# Mutating a minibinder against a capsular polysaccharide synthesis protein

The target is a capsular polysaccharide synthesis protein from Phocaeicola plebeius.

Target sequence: MCNCADILRMCLLYEHGGLWIDATVYVSQPIPEKVFQEPLFTVAANIDTDNISQAKWMGFILGSSPQGVLCSFARELFFQYWEKENKLLDYFLIDYVISIAKTNLASVRRSLNSIPTDHSQIFDLENMMNKAYNANSFKTLCEQQIFHKLSYKNKHAQYTNKGVRTLYHMLISK

Starting binder: MKKHLKKQRKEVKKELGDIEPKVSEETYEILVDIAISALILQAKENEDLKKLKEEYEEYKEEEK

All structures and binding outcomes here are computed predictions, not measurements.

## Thr27→Val, Leu39→Asn and Leu41→Lys

With Thr27→Val, Leu39→Asn and Leu41→Lys, predicted affinity falls sharply from that of the starting binder, our reference. The candidate cannot be placed reliably, so only the old contacts are informative. On the binder's second helix, Thr27 hydrogen-bonds to target Glu85, and Leu39 nestles among target Phe73, Ile100, Asn104 and Leu105. Just beyond, Leu41 meets target Glu76. A polar asparagine probably suits Leu39's greasy surroundings poorly, but the mutations cannot be separated.

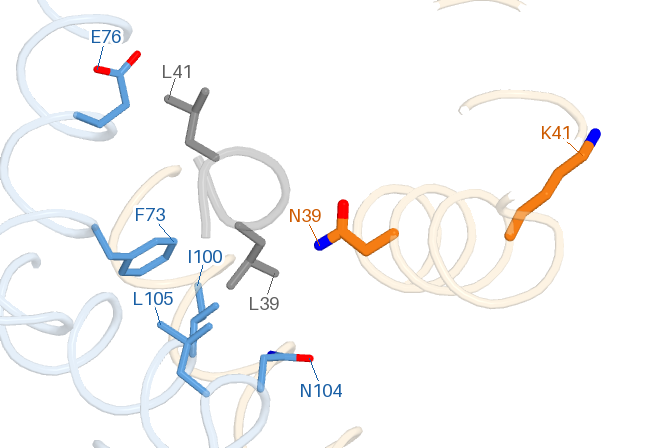
Leu39→Asn and Leu41→Lys on the reference pose near target Phe73, Glu76 and Leu105, with old side chains gray, new ones orange and target residues blue. In every panel, a dashed line is a polar contact in that particular model; the discussion ignores those that don't recur across predictions.

## Gln42→Lys

Introducing Gln42→Lys, in the loop after the second helix, greatly lowers predicted affinity. Like the glutamine, the lysine hydrogen-bonds to target Ser72 and rests against target Leu105, so the contacts do not explain the loss. The added charge may be unwelcome here.

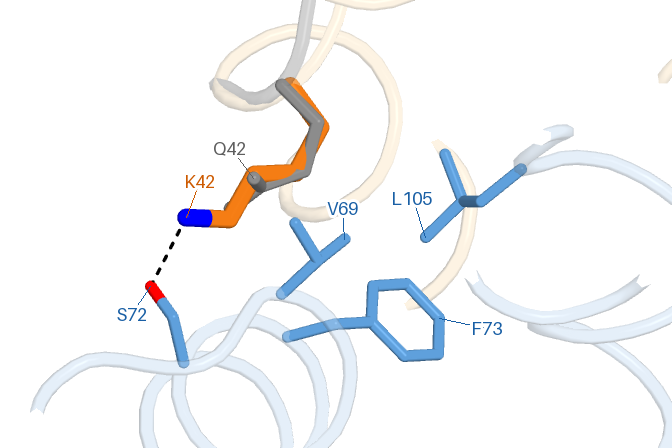
Gln42→Lys with target Ser72 and Leu105.

## Glu11→Gln, Leu16→Tyr and Ile30→Tyr

The model says Glu11→Gln, Leu16→Tyr and Ile30→Tyr together weaken the interface severely. No dependable pose emerges. In the reference, the first helix sets Glu11 against target Thr103 and Leu16 against target Tyr96 and Ile100, while Ile30 lies along target Lys84 and Glu85. Either tyrosine could be too bulky, though neither is tested alone.

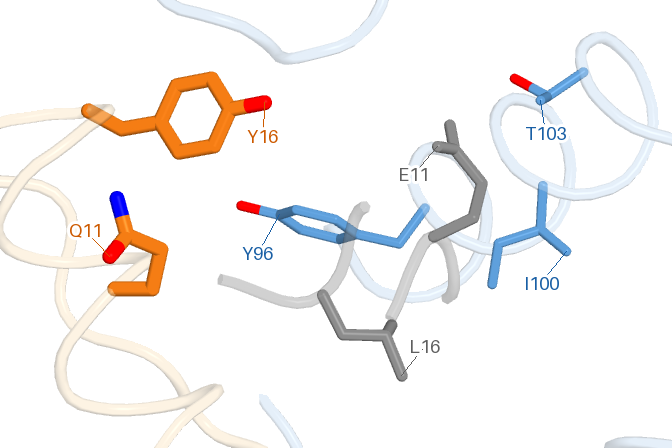
Leu16→Tyr and Glu11→Gln on the reference pose, with target Tyr96, Ile100 and Thr103.

## Glu15→Asn, Thr27→Gln and Ile40→Val

Should Glu15→Asn, Thr27→Gln and Ile40→Val be adopted, the target is expected to be held more tightly. Asn15, on the first helix, keeps the glutamate's hydrogen bonds to target Ser99 and Thr103, and binder Val12 now reaches target Ile100. Gln27 gives up the threonine's contacts with target Tyr81 and Glu85, and position 40 makes no lasting contact either way. A shorter, neutral residue at 15 may let the helix settle closer, but the credit is shared. This candidate becomes the reference.

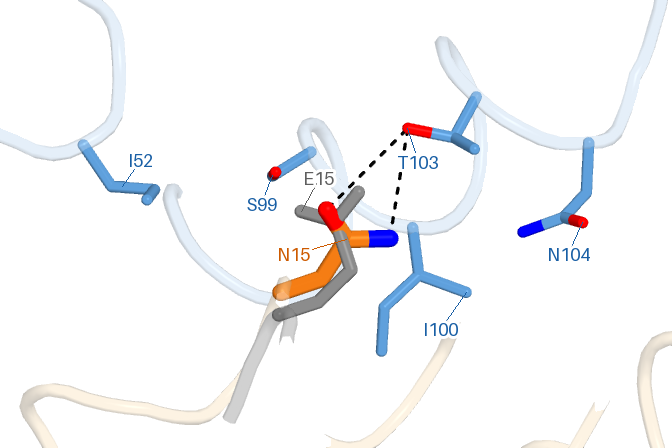
Glu15→Asn with target Ser99, Ile100 and Thr103.

## Val23→Met and Glu45→Tyr

As I read the prediction, Val23→Met with Glu45→Tyr is a heavy loss for binding. Val23, in the loop between the first two helices, leans on target Leu89, whereas methionine only grazes target Tyr91. In the next loop, Glu45 hydrogen-bonds to the target's Ala106 and Ser107 backbone and to the Ser107 side chain, which tyrosine fails to do. Binder Gln8 also loses its bond to target Asn104. I suspect the missing carboxylate most.

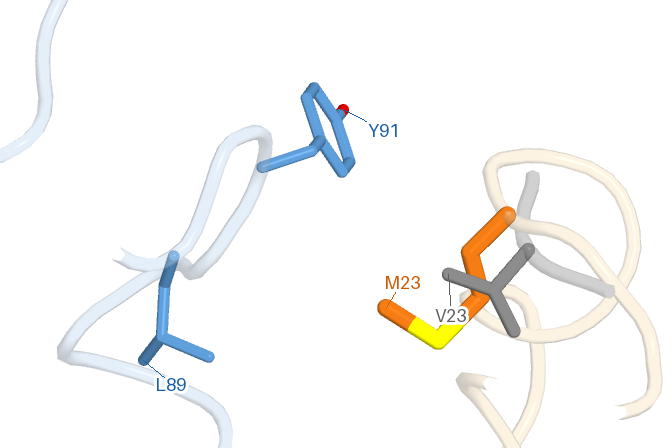
Val23→Met with target Leu89 and Tyr91.

## Asn15→Ala

What Asn15→Ala does, basically, is boost predicted binding. The side-chain hydrogen bonds go, but alanine still touches target Ile100 and bonds to target Ser99 through its own backbone. Binder Lys22 gains a hydrogen bond to target Tyr96, while binder Leu31 leaves target Tyr81 and Leu89. A small, helix-favoring residue seems worth more here than polar contacts. Ala15 joins the reference.

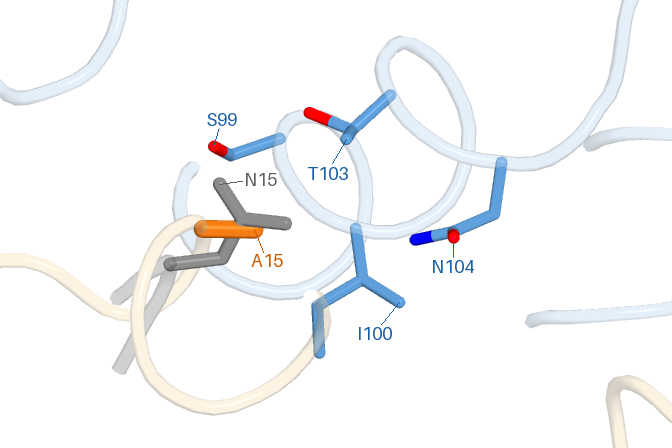
Asn15→Ala with target Ser99, Ile100 and Thr103.

## Leu39→Glu

Following Leu39→Glu, predicted affinity drops far below the reference's. The model finds no convincing arrangement for the complex. Leucine sits against target Phe73, Asn104 and Leu105, and burying a charge on that largely nonpolar patch probably costs too much in lost hydration.

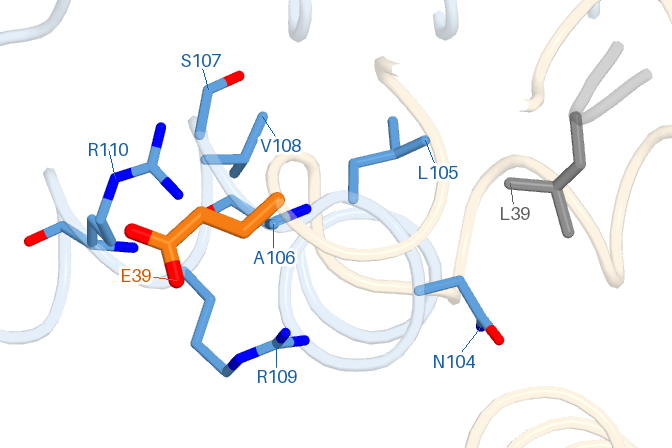
Leu39→Glu on the reference pose, with target Asn104, Leu105 and neighboring residues.

## Leu31→Gln, Glu45→Gln and Leu49→Gln

Introducing Leu31→Gln, Glu45→Gln and Leu49→Gln lowers predicted affinity steeply. Again the pose is uncertain. Binder Leu31 only brushes target Leu77, and Leu49, on the third helix, skims target Asn104 and Leu105. Replacing these leucines might loosen the binder's own core, and neutralizing Glu45 could weaken its hold on target Ser107.

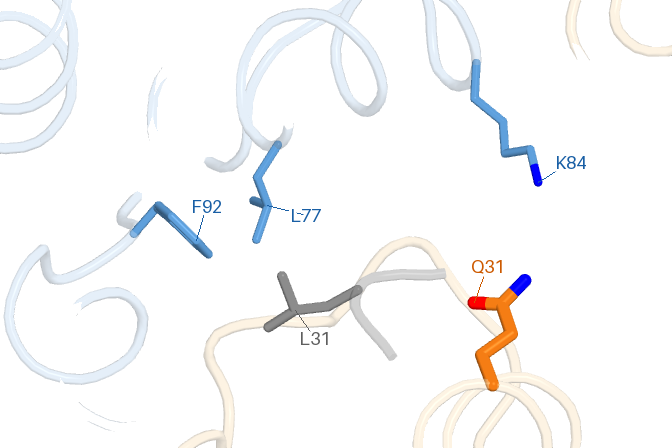
Leu31→Gln on the reference pose, with target Leu77, Lys84 and Phe92.

## Leu39→Tyr

According to the model, Leu39→Tyr weakens the interface considerably. Tyrosine keeps target Phe73 and even adds hydrogen bonds to target Asn104 and the Ile100 backbone. However, it loses target Leu105, binder Ala38 leaves target Glu76, and binder Glu45 slips off target Val69 and Leu105. The larger, polar-tipped ring appears to disturb the surrounding fit by more than its new bonds repay.

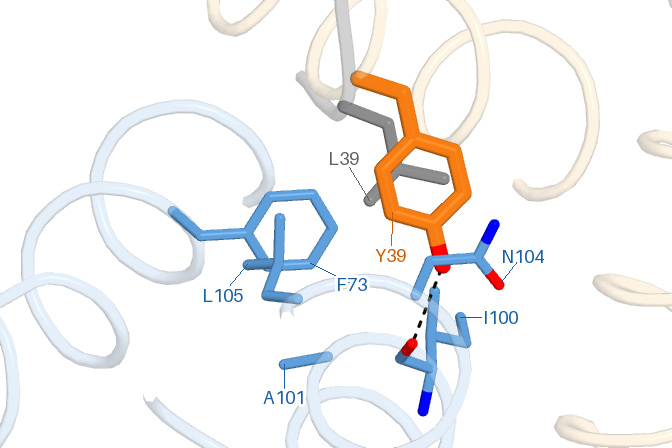
Leu39→Tyr with target Phe73, Ile100, Asn104 and Leu105.

## Glu11→Ile and Leu41→Pro

With Glu11→Ile and Leu41→Pro adopted, the model expects a tighter hold on the target. The contacts offer little explanation. Ile11 only skirts target Thr103 and Asn104, as the glutamate does, Pro41 gives up the leucine's contact with target Glu76, and binder Gln42 loses its bond to target Ser72. Proline may stiffen the loop leading to Glu45, or shedding a charge at 11 may help. Both mutations enter the reference.

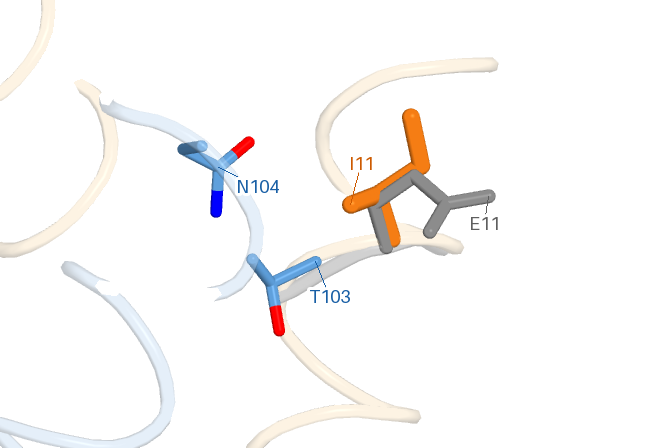
Glu11→Ile with target Thr103 and Asn104.

## Ile11→Asn, Glu45→Thr and Leu49→Ala

The way I see it, Ile11→Asn, Glu45→Thr and Leu49→Ala amount to a large predicted loss. Asn11 settles against target Thr103, and binder Gln42 recovers its bond to target Ser72. But neither Thr45 nor Ala49 engages the target, and binder Asn46 loses its hydrogen bond to the target's Asn104 backbone. Threonine is probably too short to replace the glutamate.

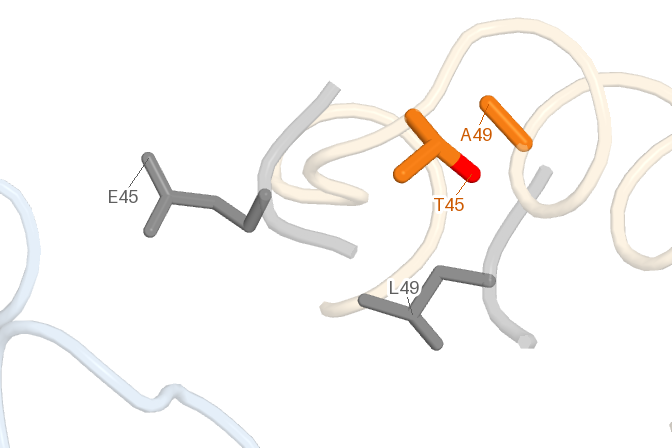
Glu45→Thr and Leu49→Ala, with the reference binder overlaid on the new pose.

## Glu45→Ala

In essence, Glu45→Ala reduces predicted binding. Alanine abandons the hydrogen bonds to target Ala106 and Ser107 and the contacts with target Val69 and Leu105, and binder Asn46 again releases target Asn104. Since this mutation comes alone, it suggests that Glu45 holds its stretch of loop against the target.

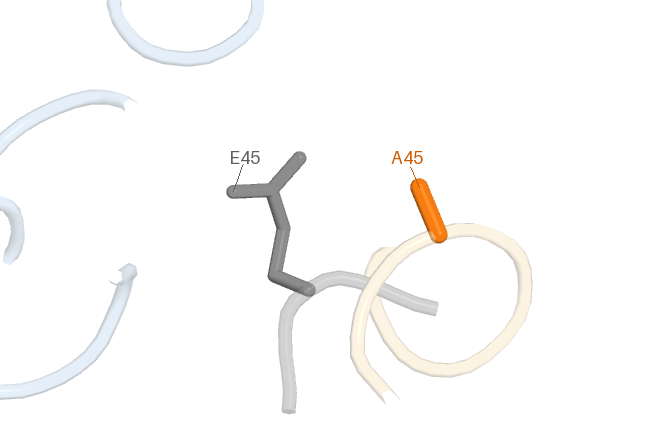
Glu45→Ala, with the reference binder overlaid on the new pose.

## Gln8→Glu, Ile30→Pro and Glu45→Asp

After Gln8→Glu, Ile30→Pro and Glu45→Asp, computed affinity is far lower than the reference's. The binder shifts on the target. Glu8 loses the glutamine's bond to target Asn104, Asp45 makes no stable contact, and binder Asp18 and Lys22 release target Tyr96. New nonpolar contacts from binder Ile19 and Leu31 do not compensate. Aspartate may lack the reach, and proline may distort the second helix.

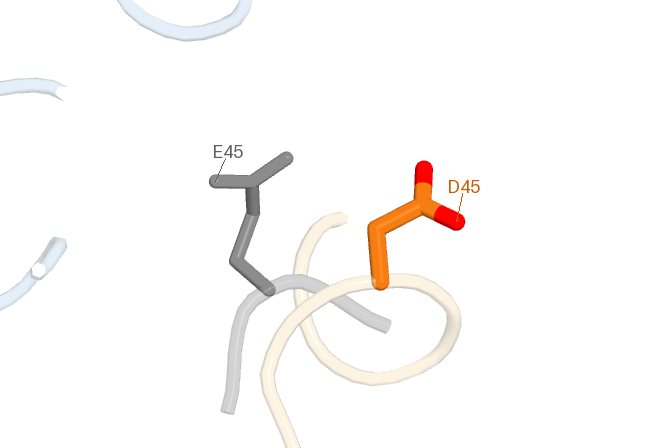
Glu45→Asp, with the reference binder overlaid on the new pose.

## Leu16→Met and Glu45→Gln

Putting Leu16→Met and Glu45→Gln into the binder cuts predicted affinity sharply. Met16 keeps target Ile100 but loses target Tyr96. Gln45 still bonds to target Ser107, yet loses Ala106, Val69 and Leu105, and binder Asn46 lets go of target Asn104. An amide seems only a partial substitute for the carboxylate, though the methionine may share the blame.

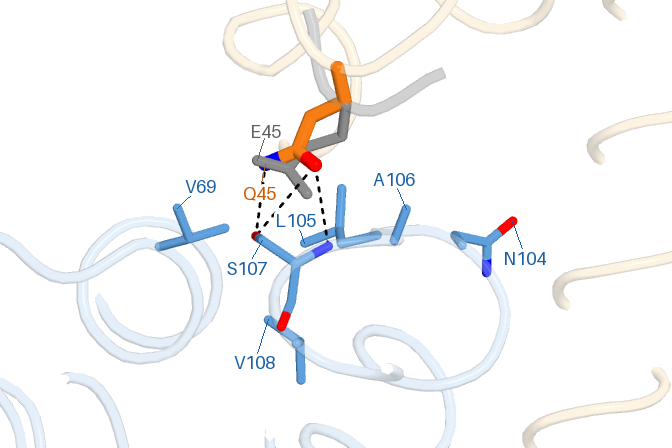
Glu45→Gln with target Val69, Leu105, Ala106 and Ser107.

## Gln42→Ile

The model has Gln42→Ile weakening the interface greatly. Isoleucine keeps target Leu105 and adds target Phe73, but binder Glu45 and Asn46 lose their bonds to the target backbone. The branched side chain may push the loop out of position. Since lysine also fares badly, neutral, unbranched glutamine seems particularly well suited here.

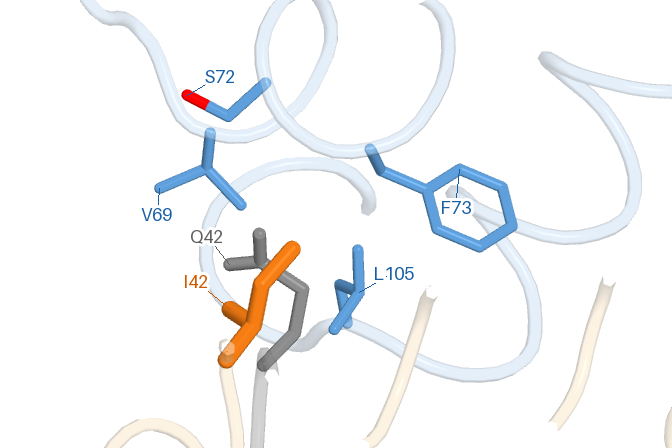
Gln42→Ile with target Phe73 and Leu105.

## Ile19→Val and Glu45→Met

Should Ile19→Val and Glu45→Met be adopted, the predicted hold on the target becomes much weaker. Val19, in the first loop, preserves the contact with target Tyr96. Met45 merely brushes target Val69, without the glutamate's hydrogen bonds, and binder Asn46 loses its own. Length without a polar tip appears insufficient at 45.

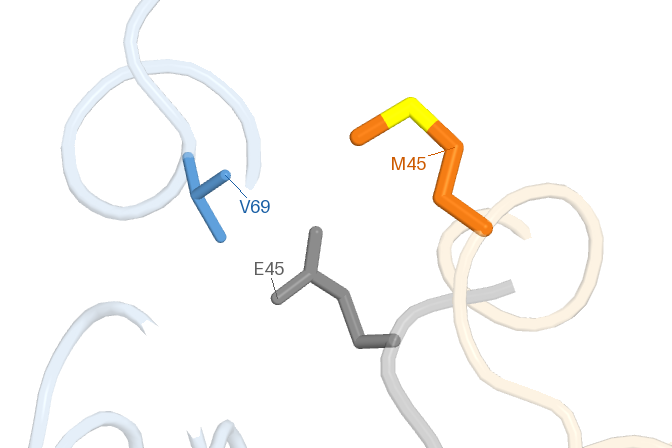
Glu45→Met near target Val69, with the reference binder overlaid on the new pose.

## Gln27→Glu

To my eye, Gln27→Glu is a non-event for predicted binding. The glutamine hardly reaches target Leu89, and the glutamate lies near the like charge of target Glu85. Water probably screens any repulsion at this edge of the interface. The reference keeps Gln27.

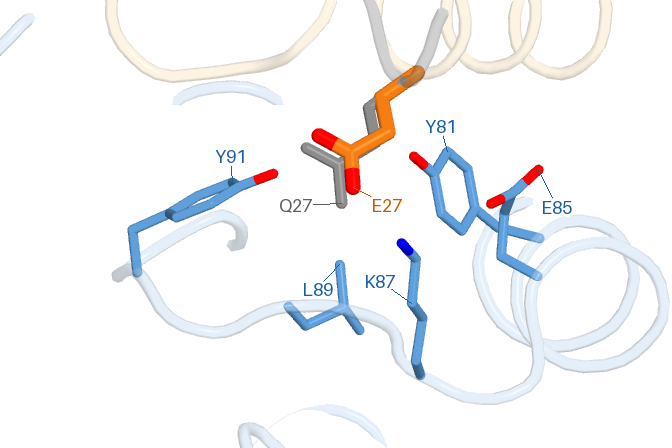
Gln27→Glu with target Glu85 and Leu89.

## Lys22→Tyr and Ile34→Gly

What Lys22→Tyr and Ile34→Gly do, basically, is leave predicted binding about as it was. Tyr22 loses the lysine's bond to target Tyr96 and its contact with target Tyr91. Gly34 gives up most of the isoleucine's fit against target Leu77, Gln80, Tyr81 and Lys84, and binder Ser37 releases target Gln80. Binder Leu31 now lies against target Leu77 and Tyr81, and binder Gln27 against target Glu85, which may compensate. Neither mutation is kept.

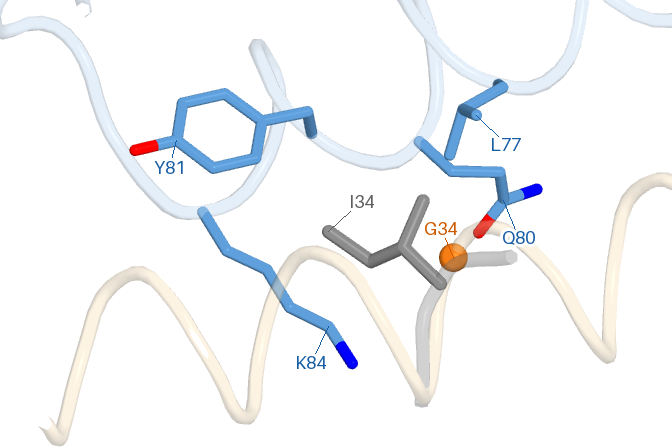
Ile34→Gly with target Leu77, Gln80, Tyr81 and Lys84.

## What this target wants from a binder

The best design is the candidate that introduces Glu11→Ile and Leu41→Pro, also carrying Ala15, Gln27 and Val40. It is predicted to bind far better than the starting binder, with a confidently modelled interface.

Final binder: MKKHLKKQRKIVKKALGDIEPKVSEEQYEILVDIAISALVPQAKENEDLKKLKEEYEEYKEEEK

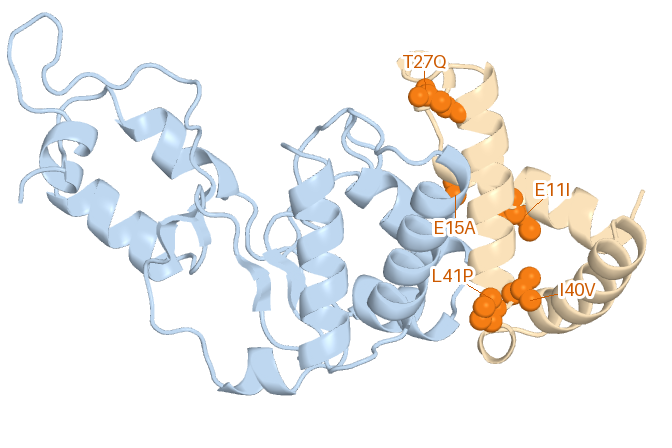
The final complex, with the target pale blue, the binder pale orange and side chains that differ from the start as orange spheres.

The predictions favor a close nonpolar fit between helices. Binder Val12, Ala15, Leu16, Ile19 and Ala35 cover target Tyr96 and Ile100, with alanine the best residue tried at 15. Binder Ala38 and Leu39 cover target Phe73, and 39 seems to need a medium-sized aliphatic side chain. Binder Ile34 fits against target Leu77 and Tyr81, although its loss is tolerated alongside Tyr22, and position 27 accepts either glutamine or glutamate.

They also favor hydrogen bonds around that core, from binder Gln8 and Asn46 to target Asn104, and especially from Glu45 to target Ala106 and Ser107. Every candidate that replaces Glu45 fares worse, suggesting that both its reach and its carboxylate matter. Glutamine is preferred at 42, and isoleucine at 11 with proline at 41 helps as a pair.

On these predictions, the things to avoid are charge or an aromatic ring at 39, lysine or isoleucine at 42, and any new contact bought by disturbing the loop around Glu45.